Biochemist: The target is a bacterial WXG100 family type VII secretion target.

Target sequence: MSQAIVDPAELRRFANNLRKFNQELEERMGALSAQLHALSATWRDQEHKKFVEDFEEQTKAIARYVESTNDHAPFLLRKADRIDEYLQQR

Starting antibody Fv, numbered sequentially along each chain: VH: QVELVQSGAEVKKPGESLKISCKGSGYIFPFYRIGWVRQAPGKGLEWMGIIHELLDDLRYSPSFQGQVTISADKSISTAYLQWSSLKASDTAMYYCARSTRGVTPTNLKYWGQGTLVTVSS VL: DIALTQPASVSGSPGQSITISCTGTSSEEFELEELSWYQQHPGKAPKLMIYEVDYRNSGVSNRFSGSKSGNTASLTISGLQAEDEADYYCSSTAYSTKVLVFGGGTKLTVL

The two are predicted to dock like this:
């Protein structure tokens, strides 16, 4: 019975896709942030204040996701490297 | 229009303290990282460190850890670089710069005009 | 200690193409994936020209292009013009440590 070993090429492919998704997510959130900044020049009532507070909290949550995911991609690449080393030694 | 405006040039003596500033406008300040870059006269660029208010992330180049303090006040959209005791070797141009991306540490797209700090007896 | 090595100077005549190299020195060369180029004229702040190896920043002439082979990145300036005379810096951002490193800089002279 052979042990299951994850394919390092698939790990690298996923890590790269994850990195690309992160980059696009940040870009789109940046565009929304720029639009909100522009709206805030003329929209300044209490509804606006509450909206901005909510938007900032949502942005922080997304920022935490991006930060965590940025740490995951290098981890997956290092794991793929260790599997290659293991397979090379056998 | 994203803009970074730095405080004016400083002439100081060794042993004095100093805090220089970088005010950002045209974007939501805490969402992006502000980095500090030193350039000694006739020398190249040296990255000193970076601050991100949104995530409470503060990082220093190993060469500058313990040598300066980087901070920010998001209520006035301003980042700071501070020395407790200046040395003559701190004479340099100091730039602040905003990262291209909010979270992912990447390159520096927007730059302040620089603050010349001169430290001499 | 991670270093990015650039030639101290390069020169060319108007209309020519020149290339400035940027070489990483160690296993940390993994971080060269986010590689950028900056132009600095005397007395001015640096300007981001190229990022992620080969993407031009907004407003940068298509005479500027970037490439990478192995652990060496290159900035190529075609149709050299007098205003291209400046210092050029490559940089790399370490993804895991979040540290940015600049190369030593290259002085471009237009003869």
């Amino acid at each position: 019975m052979s042990q299951a070993i994850v394919d390092p090429a698939e790990l690298r492919r996923f890590a790269n896709n994850l990195r690309k998704f992160n980059q696009e997510l940040e870009e789109r959130m940046g565009a929304l942030s720029a639009q909100l900044h522009a709206l805030s020049a003329t929209w300044r009532d209490q509804e606006h204040k509450k909206f901005v507070e909510d938007f900032e909290e949502q942005t922080k949550a997304i920022a935490r996701y991006v930060e965590s995911t940025n740490d995951h991609a290098p981890f997956l690449l290092r794991k793929a490297d260790r599997i290659d080393e293991y397979l090379q030694q056998r | 229009q994203v803009e970074l405006v730095q405080s004016g040039a400083e002439v100081k003596k060794p042993g004095e303290s100093l805090k220089i500033s970088c005010k950002g406008s045209g974007y939501i300040f805490p969402f992006y990282r502000i980095g500090w870059v030193r350039q000694a006269p006739g020398k190249g660029l040296e990255w000193m460190g970076i601050i991100h208010e949104l995530l409470d992330d503060l990082r220093y180049s190993p060469s500058f850890q313990g040598q300066v303090t980087i901070s920010a006040d998001k209520s006035i959209s301003t980042a700071y670089l501070q020395w407790s005791s200046l040395k003559a070797s701190d004479t340099a141009m100091y730039y602040c710069a905003r990262s291209t991306r909010g979270v992912t540490p990447t390159n520096l797209k927007y730059w302040g005009q620089g603050t010349l700090v001169t430290v001499s007896s | 200690d991670i270093a990015l090595t650039q030639p101290a100077s390069v020169s060319g005549s108007p209309g020519q193409s020149i290339t400035i190299s940027c070489t990483g020195t160690s296993s940390e060369e993994f971080e060269l994936e986010e590689l950028s180029w900056y132009q600095q004229h005397p007395g001015k702040a640096p300007k981001l020209m190229i990022y992620e190896v080969d993407y031009r920043n907004s407003g940068v002439s298509n005479r500027f292009s970037g490439s990478k082979s192995g652990n060496t990145a290159s900035l190529t300036i075609s149709g050299l013009q007098a205003e291209d005379e400046a210092d050029y810096y490559c940089s790399s951002t370490a993804y895991s440590t979040k540290v940015l490193v600049f190369g030593g800089g290259t002085k471009l002279t237009v003869l």

Structural biologist: All the structures and binding effects here come from computation rather than measurement.

Biochemist: The first round is heavy R101S. What happens?

Structural biologist: Heavy Arg101, in CDR-H3, lies against the target's Gln23 and Glu26. With serine, predicted affinity is lower than for the starting design. The variant cannot be placed reliably on the target, so I can only infer that the long, positive side chain suits the acidic Glu26.

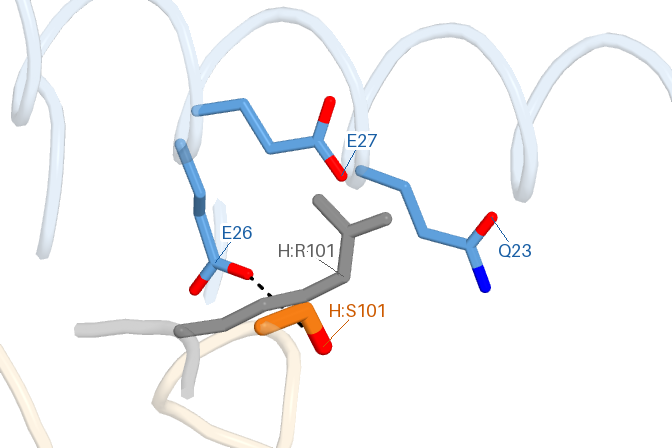
Heavy R101S beside target Gln23, Glu26 and Glu27, with the old side chain gray, the new one orange and target residues blue. The close-ups each come from a single predicted structure, whose polar contacts are dashed; the text counts only contacts that most of the models share.

Biochemist: What about heavy F31Y, in CDR-H1?

Structural biologist: Heavy Phe31 rests on target Ser33, Phe55, Glu56 and Thr59. Tyrosine ranks about the same, so the start remains the running best. It keeps Ser33 and Thr59 and hydrogen-bonds to Ser33, perhaps offsetting the lost packing.

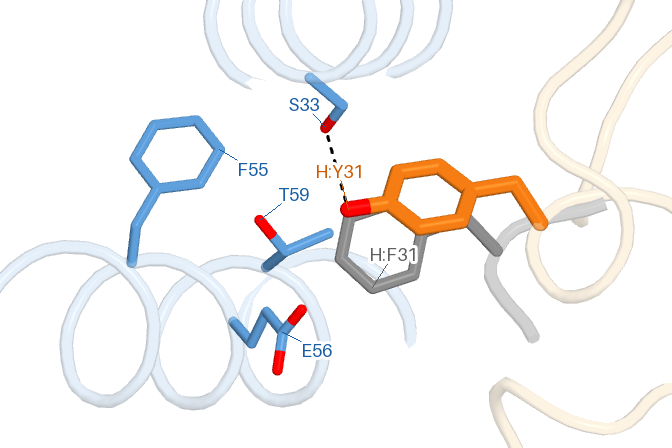
Heavy F31Y with target Ser33, Phe55, Glu56 and Thr59.

Biochemist: And heavy T104K?

Structural biologist: This CDR-H3 threonine hydrogen-bonds to target Glu26 through both backbone and side chain. Lysine underperforms in silico. Its modelled placement is uncertain, but a short hydroxyl side chain may fit Glu26 in a way that a long one cannot, despite its complementary charge.

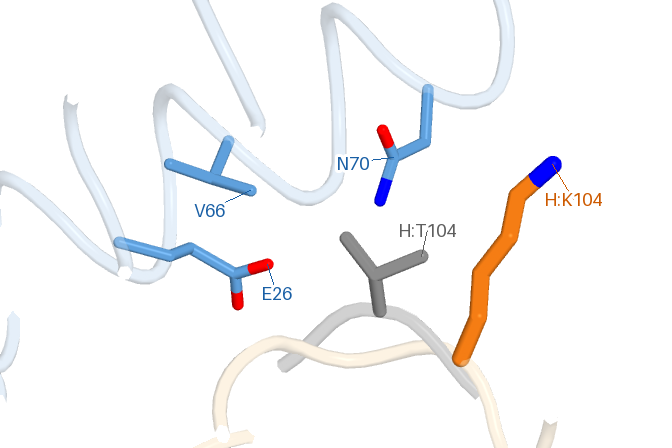
Heavy T104K, laid onto the earlier design's pose, with target Glu26, Val66 and Asn70.

Biochemist: How does light Y55K fare?

Structural biologist: Light Tyr55, in CDR-L2, has no consistent contact with the target. Predicted affinity increases, making this the running best. Lysine finds no stable partner either, and a salt bridge from light Glu33 to target Arg19 disappears, so the contacts don't explain the gain.

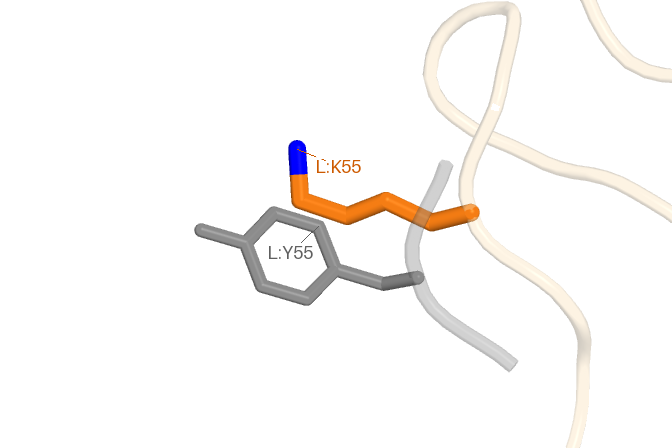
Light Y55K, with no target residue close enough to be drawn.

Biochemist: On that background, what does heavy G102L do?

Structural biologist: Heavy Gly102, in CDR-H3, makes a backbone hydrogen bond to target Glu26. The substitution is favored by the calculation and carried forward. Leucine packs against target Met29, while heavy Phe31 shifts from target Met29 and Gly30, where the preceding model has it, to Ser33, Phe55 and Glu56. Covering the methionine with a nonpolar side chain plausibly helps.

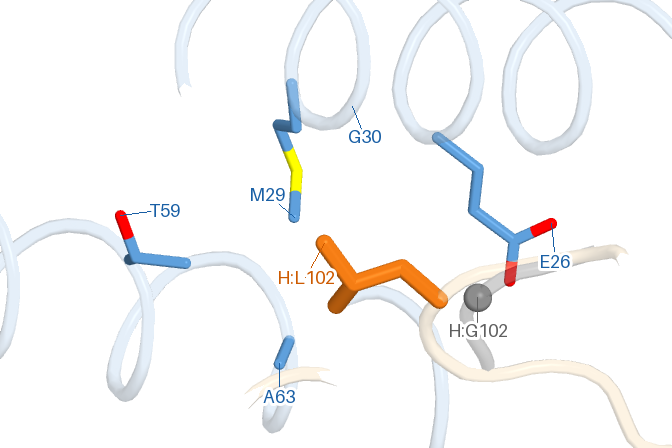
Heavy G102L with target Glu26, Met29, Gly30, Thr59 and Ala63.

Biochemist: And heavy L102V at the same position?

Structural biologist: Starting from leucine on target Met29, predicted affinity decreases, so leucine stays. Valine still touches Met29, and heavy Arg33 and Arg59 gain salt bridges to target Glu67. The shorter, beta-branched side chain may cover the methionine less well.

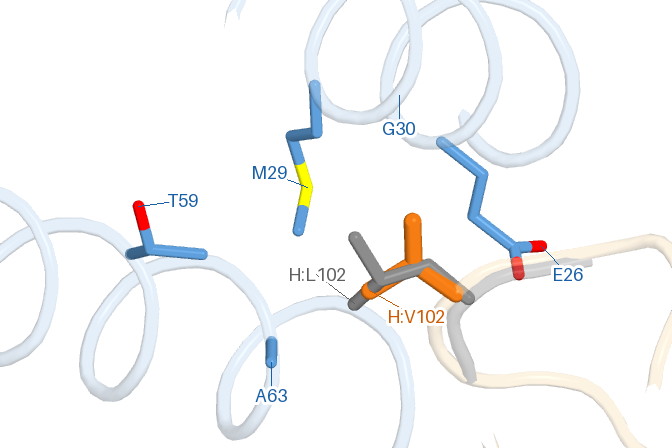
Heavy L102V with target Glu26, Met29, Gly30, Thr59 and Ala63.

Biochemist: What comes of heavy F31N?

Structural biologist: The ring being replaced sits on target Ser33, Phe55, Glu56 and Thr59. Predicted affinity is essentially unchanged, and phenylalanine is retained. Asparagine only grazes Ser33, but contacts elsewhere may compensate: heavy Leu102 reaches target Glu26, and salt bridges join heavy Arg59 to target Glu67 and light Glu31 to target Arg19.

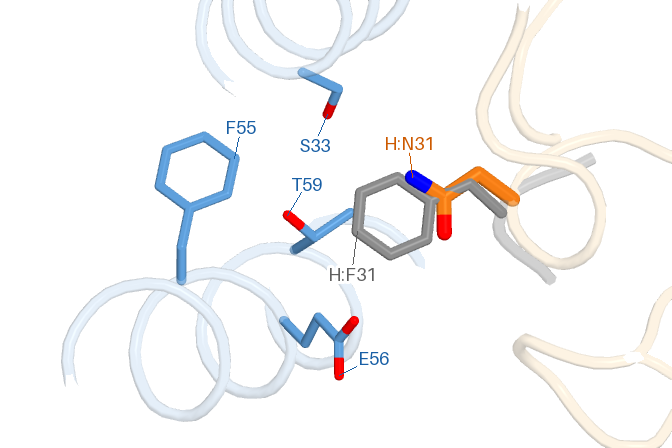
Heavy F31N with target Ser33, Phe55, Glu56 and Thr59.

Biochemist: How does the round with heavy L54D go?

Structural biologist: Heavy Leu54, in CDR-H2, leans on target Thr59 and Lys60. Aspartate ranks worse than the running best. It still touches Lys60 but brings a negative charge near target Glu56, which probably repels it. Heavy Leu55 also leaves target Glu67, and heavy Asp56 loses its salt bridge to target Lys60.

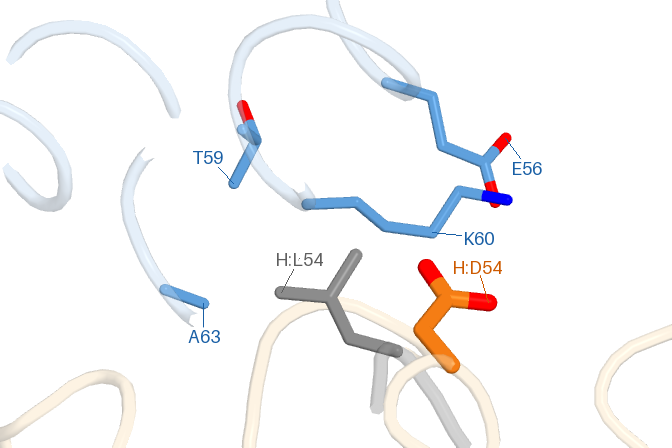
Heavy L54D with target Glu56, Thr59, Lys60 and Ala63.

Biochemist: What about heavy F31R?

Structural biologist: Again phenylalanine starts on target Ser33, Phe55, Glu56 and Thr59. Predicted affinity is far lower. Arginine keeps Thr59 and forms a salt bridge with Glu56, but gives up Ser33 and Phe55. The ion pair may not repay the cost of drawing a charge out of water into this partly nonpolar patch.

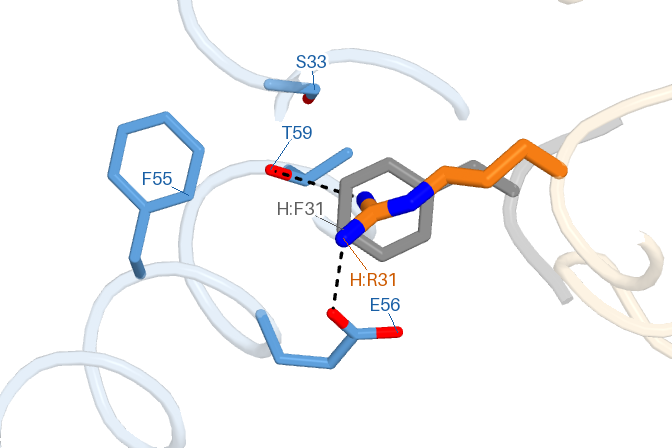
Heavy F31R with target Ser33, Phe55, Glu56 and Thr59.

Biochemist: And heavy F31G?

Structural biologist: That removes the ring from the same patch, and the variant underperforms in silico. Glycine makes no lasting contact. Heavy Arg33 and Arg59 gain bridges to target Glu67 and heavy Leu102 meets target Glu26, while heavy Leu55 loses Glu67 and heavy Asp56 loses target Lys60. Since tyrosine and asparagine are tolerated, the position seems to want an uncharged side chain, though not necessarily a ring.

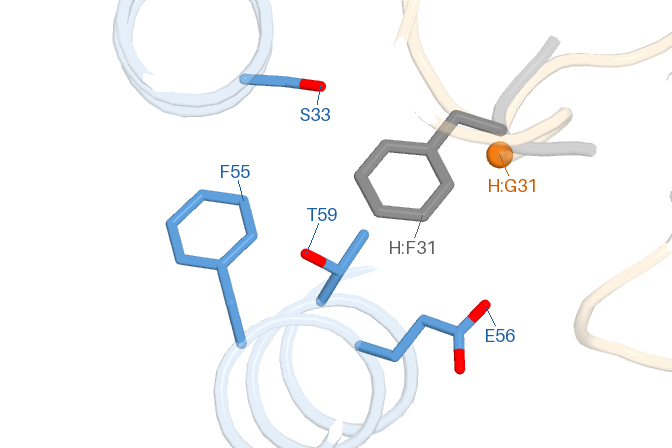
Heavy F31G with target Ser33, Phe55, Glu56 and Thr59.

Biochemist: What does light Y95F do?

Structural biologist: Light Tyr95, in CDR-L3, lies on target Pro74. The calculation has no real preference, so tyrosine stays. Phenylalanine holds no persistent contact, suggesting that neither the hydroxyl nor this packing contributes much.

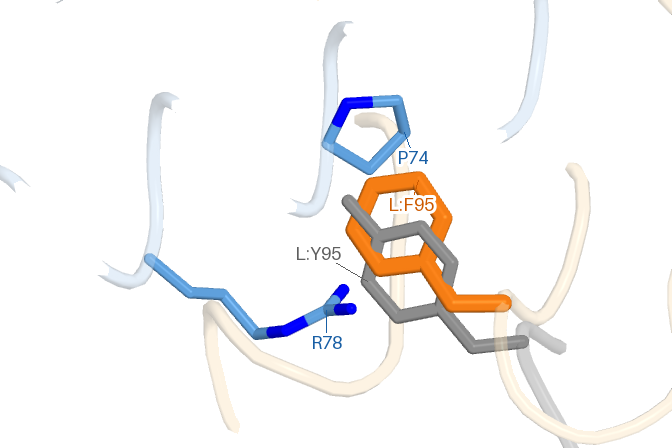
Light Y95F with target Pro74 and Arg78.

Biochemist: How about heavy L55I?

Structural biologist: Heavy Leu55, in CDR-H2, contacts target Ala63, Arg64 and Glu67. Isoleucine outperforms it in silico and joins the running best. It touches the same residues, but heavy Arg33 and Arg59 now bridge to Glu67, while heavy Asp56 loses target Lys60 and heavy Leu102 loses target Met29. Those arginine bridges also appear in variants that rank worse, so the gain may owe more to isoleucine's shape against the helix.

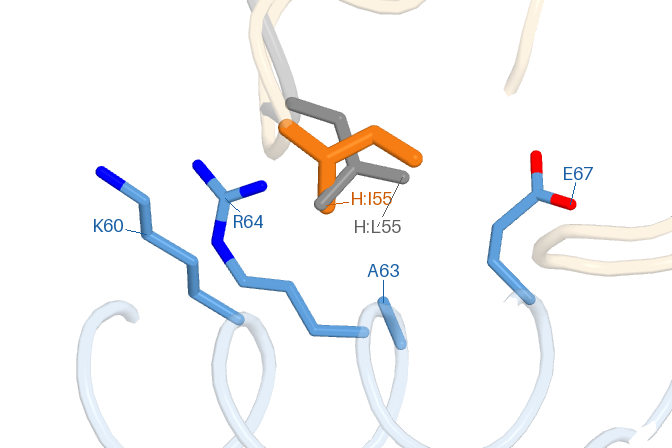
Heavy L55I with target Lys60, Ala63, Arg64 and Glu67.

Biochemist: What happens with heavy V103Y?

Structural biologist: Heavy Val103, in CDR-H3, nestles among target Glu26, Ala63, Val66 and Glu67, its backbone hydrogen-bonded to Glu26. Tyrosine is strongly disfavored by the calculation. It keeps that bond and trades Glu67 for target Met29, Thr59 and Ile62. Heavy Ile55 slides from target Arg64 and Glu67 to Lys60, while heavy Ile28 and Leu102 pick up target His37 and Met29, respectively. Despite the added contacts, the bulky ring probably distorts a snug fit.

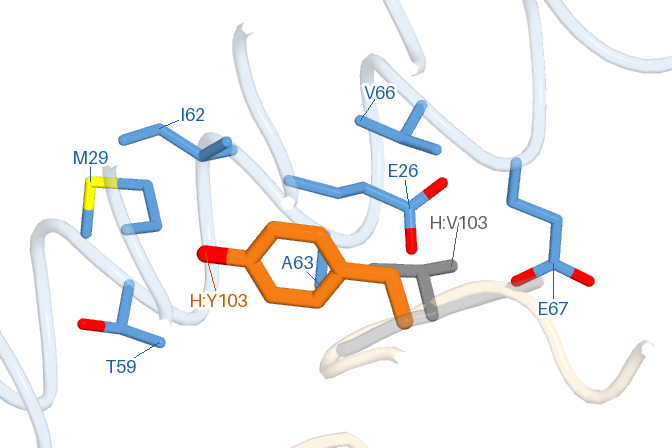
Heavy V103Y with target Glu26, Met29, Thr59, Ile62, Ala63, Val66 and Glu67.

Biochemist: And light E52S?

Structural biologist: Light Glu52, in CDR-L2, hydrogen-bonds to target Gln23. Predicted affinity holds about level, and glutamate is kept. Serine has no regular partner, while heavy Ile28 gains contact with target His37. The hydrogen bond seems dispensable.

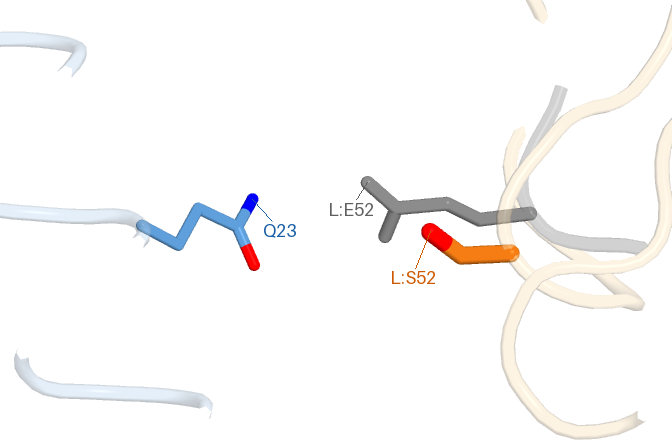
Light E52S with target Gln23.

Biochemist: How does heavy D57S fare?

Structural biologist: Heavy Asp57, in CDR-H2, sits near the like charge of target Glu67. Serine ranks worse and is not kept. It just brushes Glu67; heavy Leu102 regains target Met29, and heavy Val103 stops packing against target Glu26. Removing a repulsion would be expected to help, so perhaps the aspartate also organizes the binder's loops, though the contacts don't establish that.

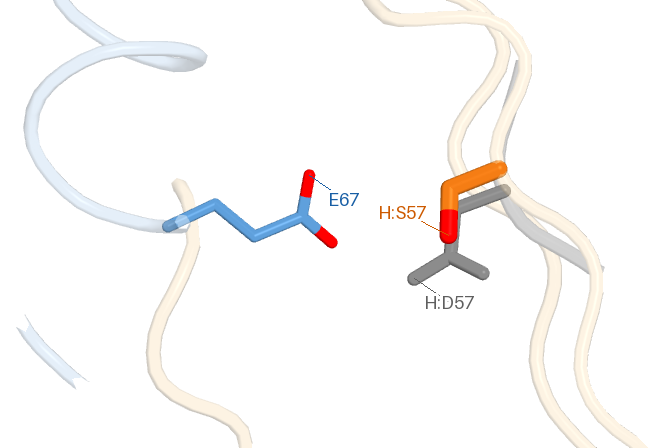
Heavy D57S with target Glu67.

Biochemist: Which design is best overall?

Structural biologist: The one combining light Y55K, heavy G102L and heavy L55I. Its predicted affinity is far higher than the start's, and its interface is modelled with moderate confidence.

Its sequence: VH: QVELVQSGAEVKKPGESLKISCKGSGYIFPFYRIGWVRQAPGKGLEWMGIIHELIDDLRYSPSFQGQVTISADKSISTAYLQWSSLKASDTAMYYCARSTRLVTPTNLKYWGQGTLVTVSS VL: DIALTQPASVSGSPGQSITISCTGTSSEEFELEELSWYQQHPGKAPKLMIYEVDKRNSGVSNRFSGSKSGNTASLTISGLQAEDEADYYCSSTAYSTKVLVFGGGTKLTVL

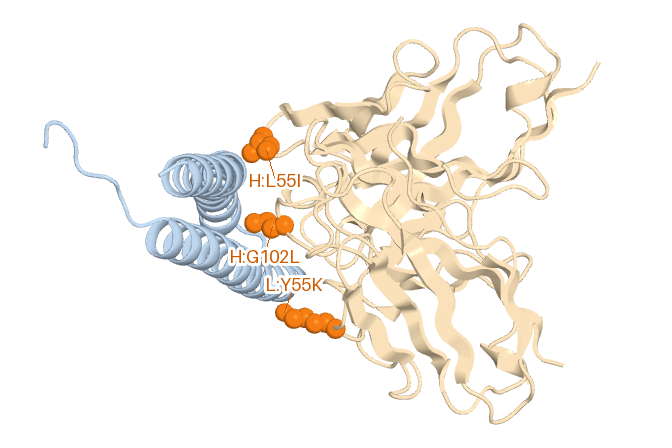
The whole final complex, with the target pale blue, the binder pale orange and side chains that differ from the start as orange spheres.

Biochemist: So what does this target want from a binder?

Structural biologist: The predictions favor a heavy chain that meets the target's helices with well-sized nonpolar side chains and supplies partners for their acidic residues. Target Glu26 is held by heavy Arg101, Thr104 and the Val103 backbone, while target Glu67 pairs with heavy Arg33 and Arg59. For packing, they favor leucine at heavy 54 and 102, isoleucine at heavy 55 and compact valine at heavy 103. Heavy 31 accepts phenylalanine, tyrosine or asparagine.

They also prefer aspartate at heavy 57 and lysine at light 55, for unclear reasons, whereas light 52 and 95 tolerate the substitutions tried. On the heavy chain, they most strongly disfavor arginine at 31 and tyrosine at 103, and also count against glycine at 31, aspartate at 54, serine at 57 or 101, valine at 102 and lysine at 104. An extra salt bridge or broader contact does not by itself raise predicted affinity here.